# Nanobody design against centrosomal protein of 72 kDa

Target, centrosomal protein of 72 kDa: ELRSLSIPGTYQEKITHLGHSLMHLTGLKSLDLSRNSLVSLEGIQFLAALESLNLYYNCISSLAEVFRLHTLPALVDVDLRLNPVGKAESDYRLFVVHLLPGLRRLDDRPVRASEREASRLCFAAEDSLDSTEGIPDARSLV

Starting nanobody, numbered sequentially along the chain: EVQLVESGGGLVQAGGSLRLSCVASGITLRGSWNAWYRQPPGNERDWVATIGGRRTLYADSVKGRFTVSRDNAKNTLYLQMNSLEPEDTATYYCWDYKKDIWGQGTLVTVSS

All structures and effects on binding described here are computed, not measured.

1. S32T with R54H, both made in the starting nanobody, gives a much poorer predicted binder. In the baseline, S32 in CDR1 only grazes target D127, while R54 in CDR2 lies against target E126 and hydrogen-bonds to it through the backbone. Histidine is shorter than arginine and mostly neutral, so it may suit this acidic loop less well. The variant has no reliable pose, however, and neither change can be singled out.

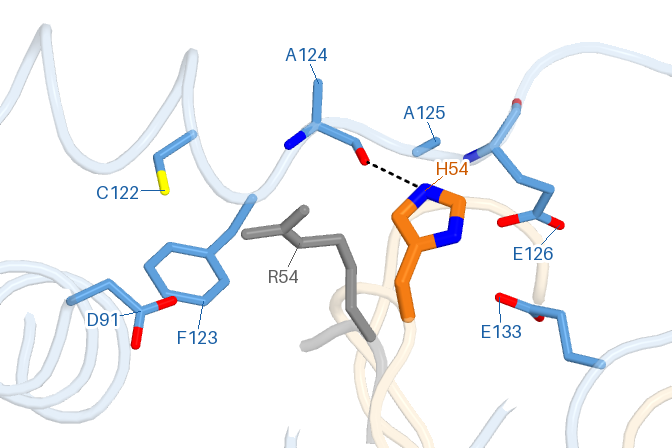
R54H near target D91, F123 and E126, with the old side chain in gray, the new one in orange and target residues in blue. Each close-up shows one of several predicted models, with close polar atoms joined by dashes; the text goes by what most predictions agree on, which may be fewer bonds.

2. Combining L57I and Y97Q is predicted to destabilize the complex severely. L57 in CDR2 sits on a hydrophobic patch formed by target L63, A64 and F67, and Y97 in CDR3 hydrogen-bonds to the backbone of target L99. Isoleucine alters the shape at one site and glutamine shortens the reach at the other. The variant cannot be placed with confidence, so the cost of each is unknown.

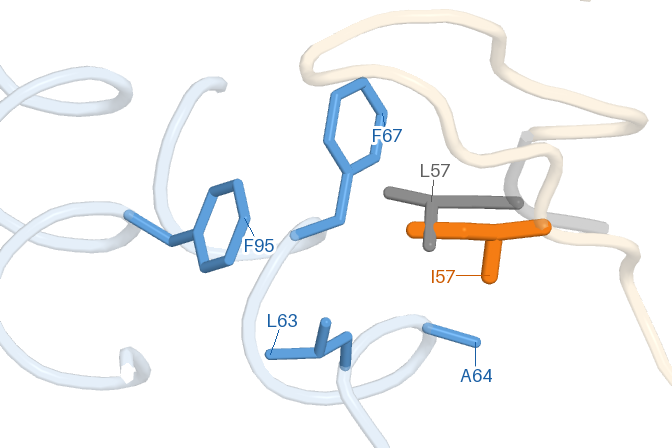
L57I beside target L63, A64, F67 and F95.

3. W33L alone makes a far poorer predicted binder. The CDR1 tryptophan rests against target F95, H98 and L99, and with leucine there is no dependable binding mode. Leucine is still hydrophobic, which suggests that this surface needs the breadth of an aromatic ring as well as a nonpolar partner.

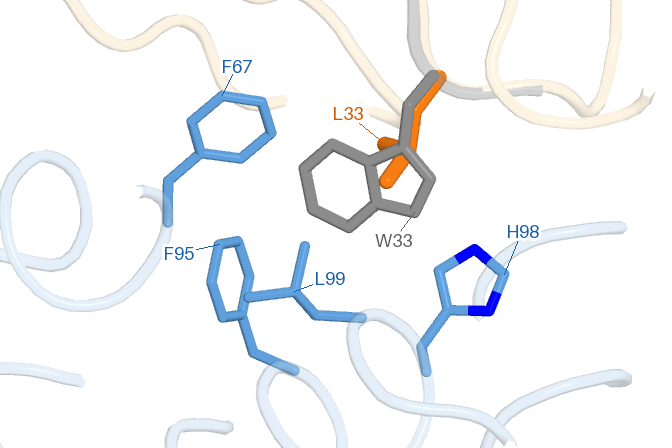
W33L, laid onto the baseline's pose, with target F67, F95, H98 and L99.

4. Pairing W33L with R55L is predicted to destabilize the complex greatly. R55 in CDR2 lies along target L63 and forms salt bridges with target E89 and D91. Leucine could keep the nonpolar contact but cannot pair with the acids. No credible pose emerges, and since W33L is damaging enough by itself, the variant says little about position 55.

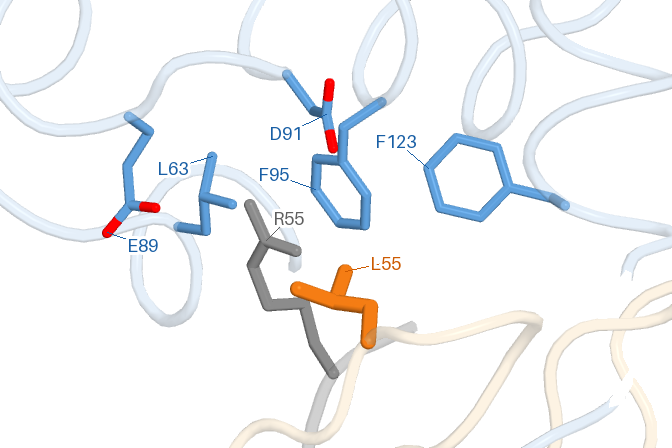
R55L near target L63, E89, D91 and F95.

5. With W33V and G53K, the nanobody is a much poorer predicted binder. Valine offers target F95, H98 and L99 even less surface than leucine does. G53 in CDR2 just brushes target F123 and E126, where a lysine might find a charge partner but would also need room. The pose is uncertain, and the missing ring at 33 could be sufficient explanation.

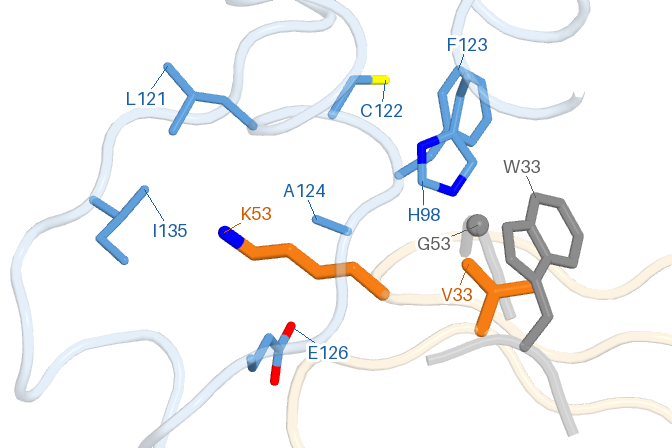
W33V and G53K with target H98, F123, A124 and E126.

6. Y97F is predicted to stabilize the complex and becomes the baseline. Removing the hydroxyl gives up the hydrogen bond to the target L99 backbone, and the ring instead packs against target H98 and L99. The nanobody also shifts, bringing its W33 onto target F123, its I51 onto target E133 and its S69 onto target G134. The added packing, both local and distant, appears to outweigh the lost bond.

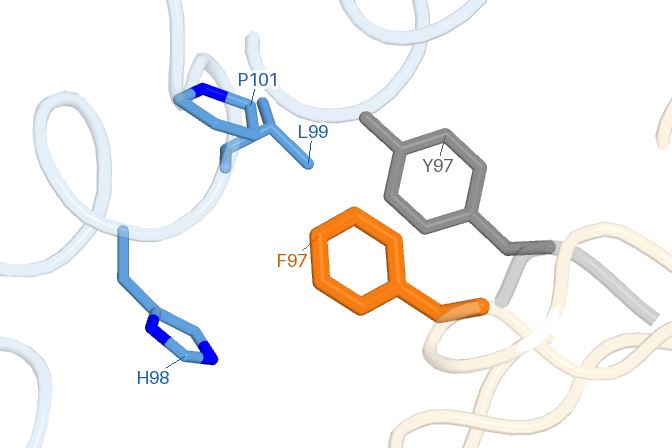
Y97F beside target H98, L99 and P101.

7. On this baseline, L57I yields a far poorer predicted binder. L57 now touches target F95 as well as L63, A64 and F67, whereas the isoleucine variant has no trustworthy pose. The two side chains match in size and are both hydrophobic, so the likely difficulty is isoleucine's branch next to the backbone, which may fit badly in this particular arrangement.

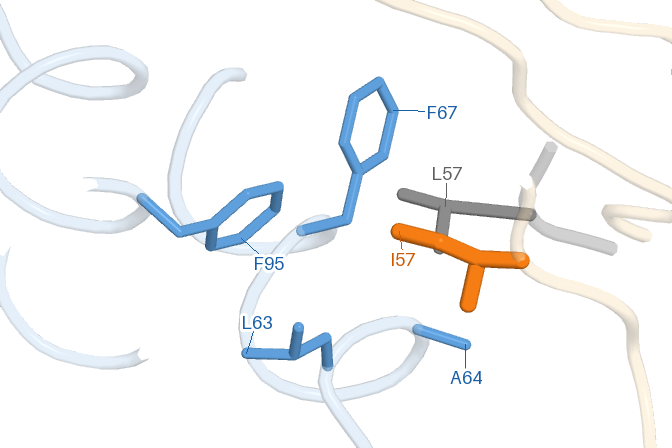
L57I against target L63, A64, F67 and F95.

8. L57N together with F97Y is predicted to destabilize the complex heavily, and the binding mode becomes uncertain. Asparagine puts a polar amide where leucine covers target L63, A64, F67 and F95, probably a poor trade on so nonpolar a patch. The variant also reverses the favorable change beside target H98 and L99, so both changes may contribute.

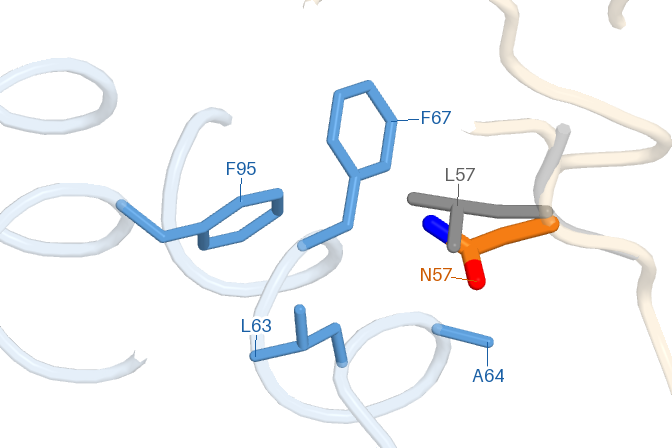
L57N, laid onto the baseline's pose, with target L63, A64, F67 and F95.

9. R54T by itself gives a much poorer predicted binder. In this baseline R54 makes only glancing contact with target E126 and D127, yet the threonine variant cannot be positioned reliably. The change removes a positive charge near an acidic loop, but such light contacts do not explain so large an effect.

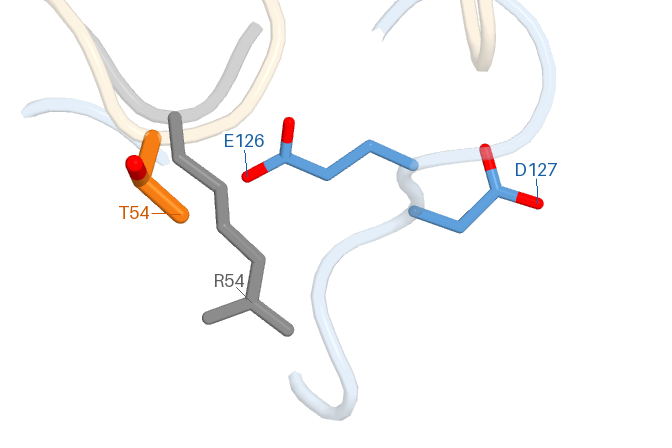
R54T, laid onto the baseline's pose, near target E126 and D127.

10. The variant carrying G31Y and T50L is a far poorer predicted binder. G31 in CDR1 skims target F123, A124 and E126, and T50 in CDR2 packs against target F67. Both changes add bulk where a small residue already reaches the target. Crowding is plausible, though without a settled pose it cannot be assigned to either site.

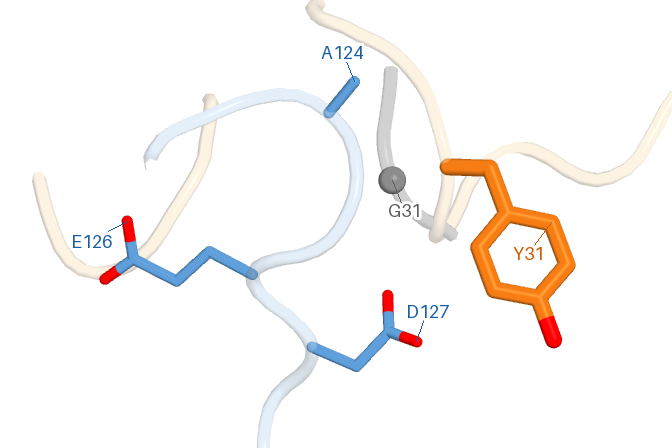
G31Y, laid onto the baseline's pose, near target A124, E126 and D127.

11. S32N with F97Y is predicted to destabilize the complex. Neither serine nor asparagine at 32 makes a steady contact. Tyrosine at 97 regains the hydrogen bond to the target L99 backbone and touches target H70, but loses phenylalanine's packing on target H98 and L99. As the pose shifts, binder R55 reaches target F95, while binder I51, S69 and R70 lose their contacts with target E133 and I135. This resembles variant 6 in reverse and points to position 97, although a role for S32N is not excluded.

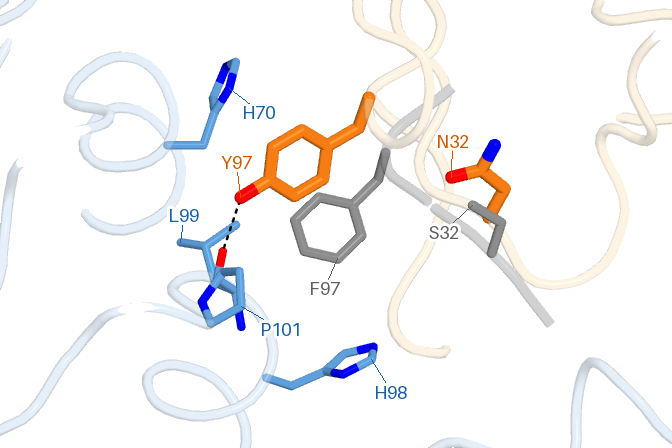
F97Y and S32N, with target H70, H98, L99 and P101.

12. A much poorer predicted binder results from T50W plus F97L. Tryptophan is far larger than the threonine that meets target F67, and leucine removes the ring lying on target H98 and L99. Overfilling the first site or underfilling the second could be responsible, and no pose is firm enough to tell which.

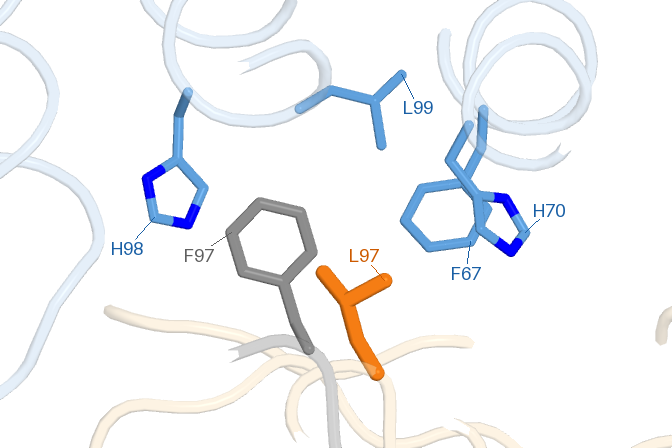
F97L with target F67, H70, H98 and L99.

13. L57G is predicted to destabilize the complex sharply and leaves no convincing pose. Glycine has no side chain to cover target L63, A64, F67 and F95, and it makes the backbone more flexible. Either effect could matter, but the lost hydrophobic packing is the simplest reading.

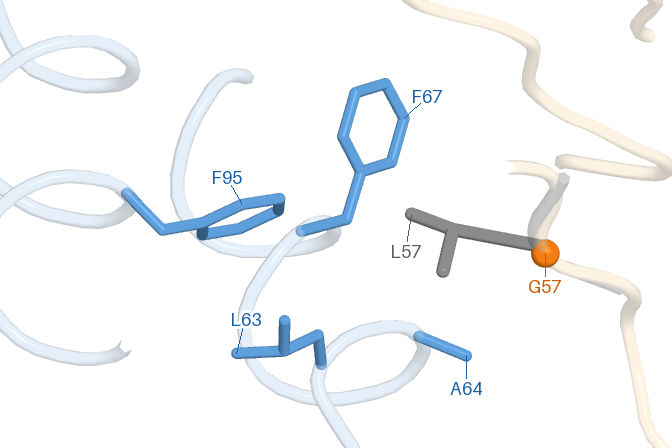
L57G, laid onto the baseline's pose, with target L63, A64, F67 and F95.

14. W33F and F97K together give a better predicted binder, and both are carried forward. Phenylalanine at 33 lets go of target F67 but keeps target F95, H98, L99 and F123, consistent with the need for a ring. Lysine at 97 no longer packs on target H98, but it both lies against target L99 and hydrogen-bonds to its backbone. In the shifted pose, the backbone of binder G31 bonds to target H98 and binder R70 forms a salt bridge with target D127. Binder E44, W47 and I51 lose contact with target F46, R68 and E133, respectively. The credit belongs to the pair, as neither change is tested alone.

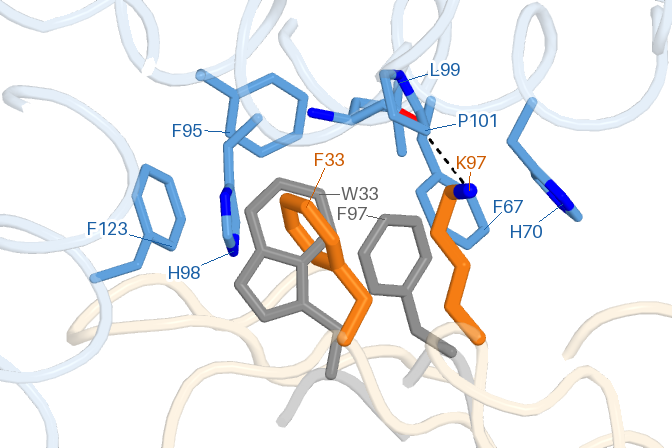
W33F and F97K with target F67, F95, H98, L99 and F123.

15. Introducing S32K and K97I is predicted to destabilize the complex substantially. Lysine at 32, like the serine it replaces, only grazes target D127 and gains no salt bridge. Isoleucine at 97 touches target H70 but gives up both the packing and the hydrogen bond at target L99. A new contact between binder R55 and target F95 does not compensate. Losing the hold on L99 is the likelier cause, though the two changes are not separated.

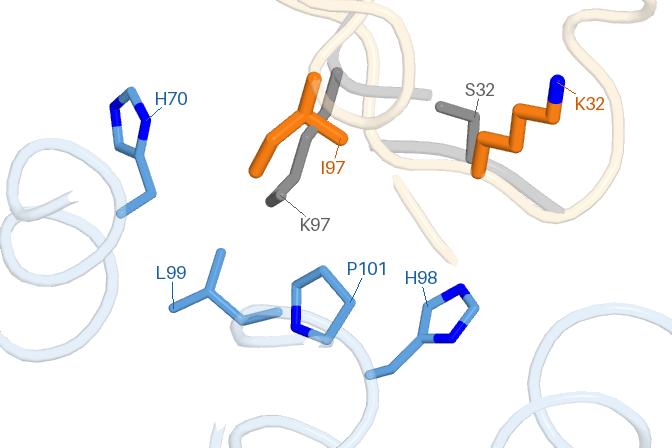
K97I and S32K, with target H70, H98, L99 and P101.

16. L57A is a far poorer predicted binder than the baseline, with no well-defined pose. A methyl group probably cannot span target L63, A64, F67 and F95 as leucine does. Alanine lacks glycine's extra flexibility, so this result supports lost packing as the explanation for variant 13 too.

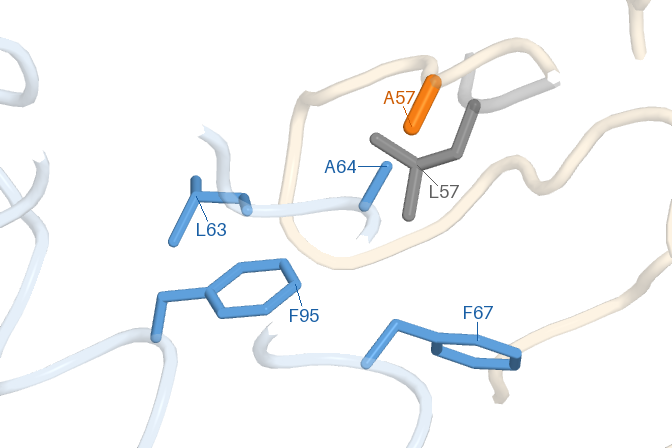
L57A beside target L63, A64, F67 and F95.

17. R54T combined with L57I is predicted to stabilize the complex, and the pair enters the baseline. Threonine gives up the packing, salt bridge and backbone hydrogen bond that R54 makes with target E126, and only brushes target D127. Isoleucine keeps target L63, A64 and F67 but releases F95. The nanobody repositions so that its R30 takes over the packing and salt bridge at target E126, and its G53 forms a backbone-to-backbone hydrogen bond with target F123. The salt bridge from binder R70 to target D127 is lost. Each change is very costly alone in variants 7 and 9, so their value seems to depend on each other, on the new residues at 33 and 97, or on both.

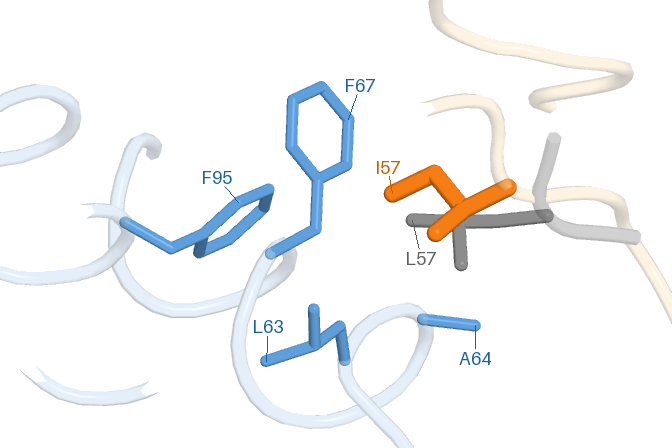
L57I with target L63, A64, F67 and F95.

18. G52F with I57L makes a much poorer predicted binder. G52 in CDR2 hardly meets target F123, whereas phenylalanine packs on both F95 and F123. Leucine at 57 regains target F95, and binder F33 reaches target F67. However, the pose moves, binder R30 loses its hydrogen bond to the target A124 backbone and its contacts with target E126, and binder D60 comes close to the like-charged target E65. The extra hydrophobic packing apparently does not repay these polar costs, though which change drives the shift is unresolved.

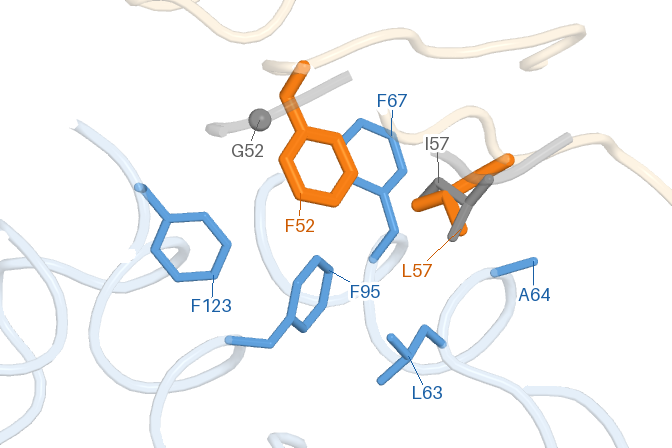
I57L and G52F with target L63, A64, F67, F95 and F123.

The best design is variant 17, which differs from the start by W33F, R54T, L57I and Y97K. It is a far better predicted binder than the starting nanobody, and its interface is modelled with confidence.

Final nanobody: EVQLVESGGGLVQAGGSLRLSCVASGITLRGSFNAWYRQPPGNERDWVATIGGTRTIYADSVKGRFTVSRDNAKNTLYLQMNSLEPEDTATYYCWDKKKDIWGQGTLVTVSS

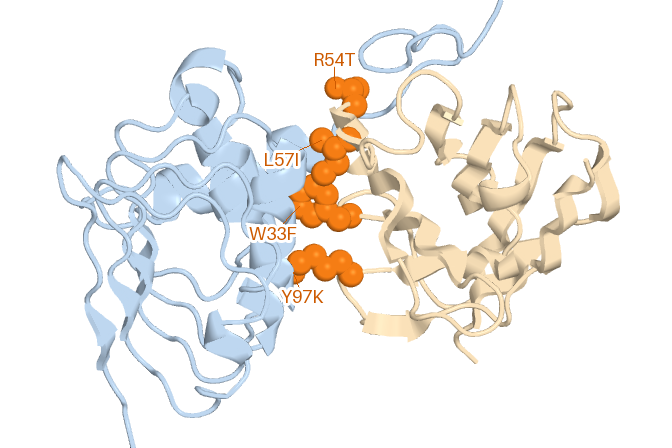
The final complex, with the target in pale blue, the nanobody in pale orange and side chains that differ from the start as orange spheres.

The predictions favor a binder that covers two neighboring, largely hydrophobic surfaces. Target F95, H98, L99 and F123 call for an aromatic ring at binder position 33. Target L63, A64 and F67 call for a large aliphatic side chain at 57, supported by binder W47 and T50, and whether leucine or isoleucine is preferred depends on the surrounding sequence. At 97, the favored residues pack on target L99, and lysine also hydrogen-bonds to its backbone.

Around this core, the best model pairs binder R55 with target E89 and D91, and binder R30 with target E126. Binder Y37 and W95 meet target H70, and the backbones of binder G31 and G53 bond to target H98 and F123. These contacts are features of the model whose individual worth is untested.

The predictions argue against small or non-aromatic residues at 33 and small or polar ones at 57. Added bulk at 31, 50, 52 or 53 also fares badly, although it appears only alongside other changes. Extra packing is not favored when it comes with lost salt bridges and like charges drawn together, and a change that is costly in one pose can be worth revisiting once the pose has moved.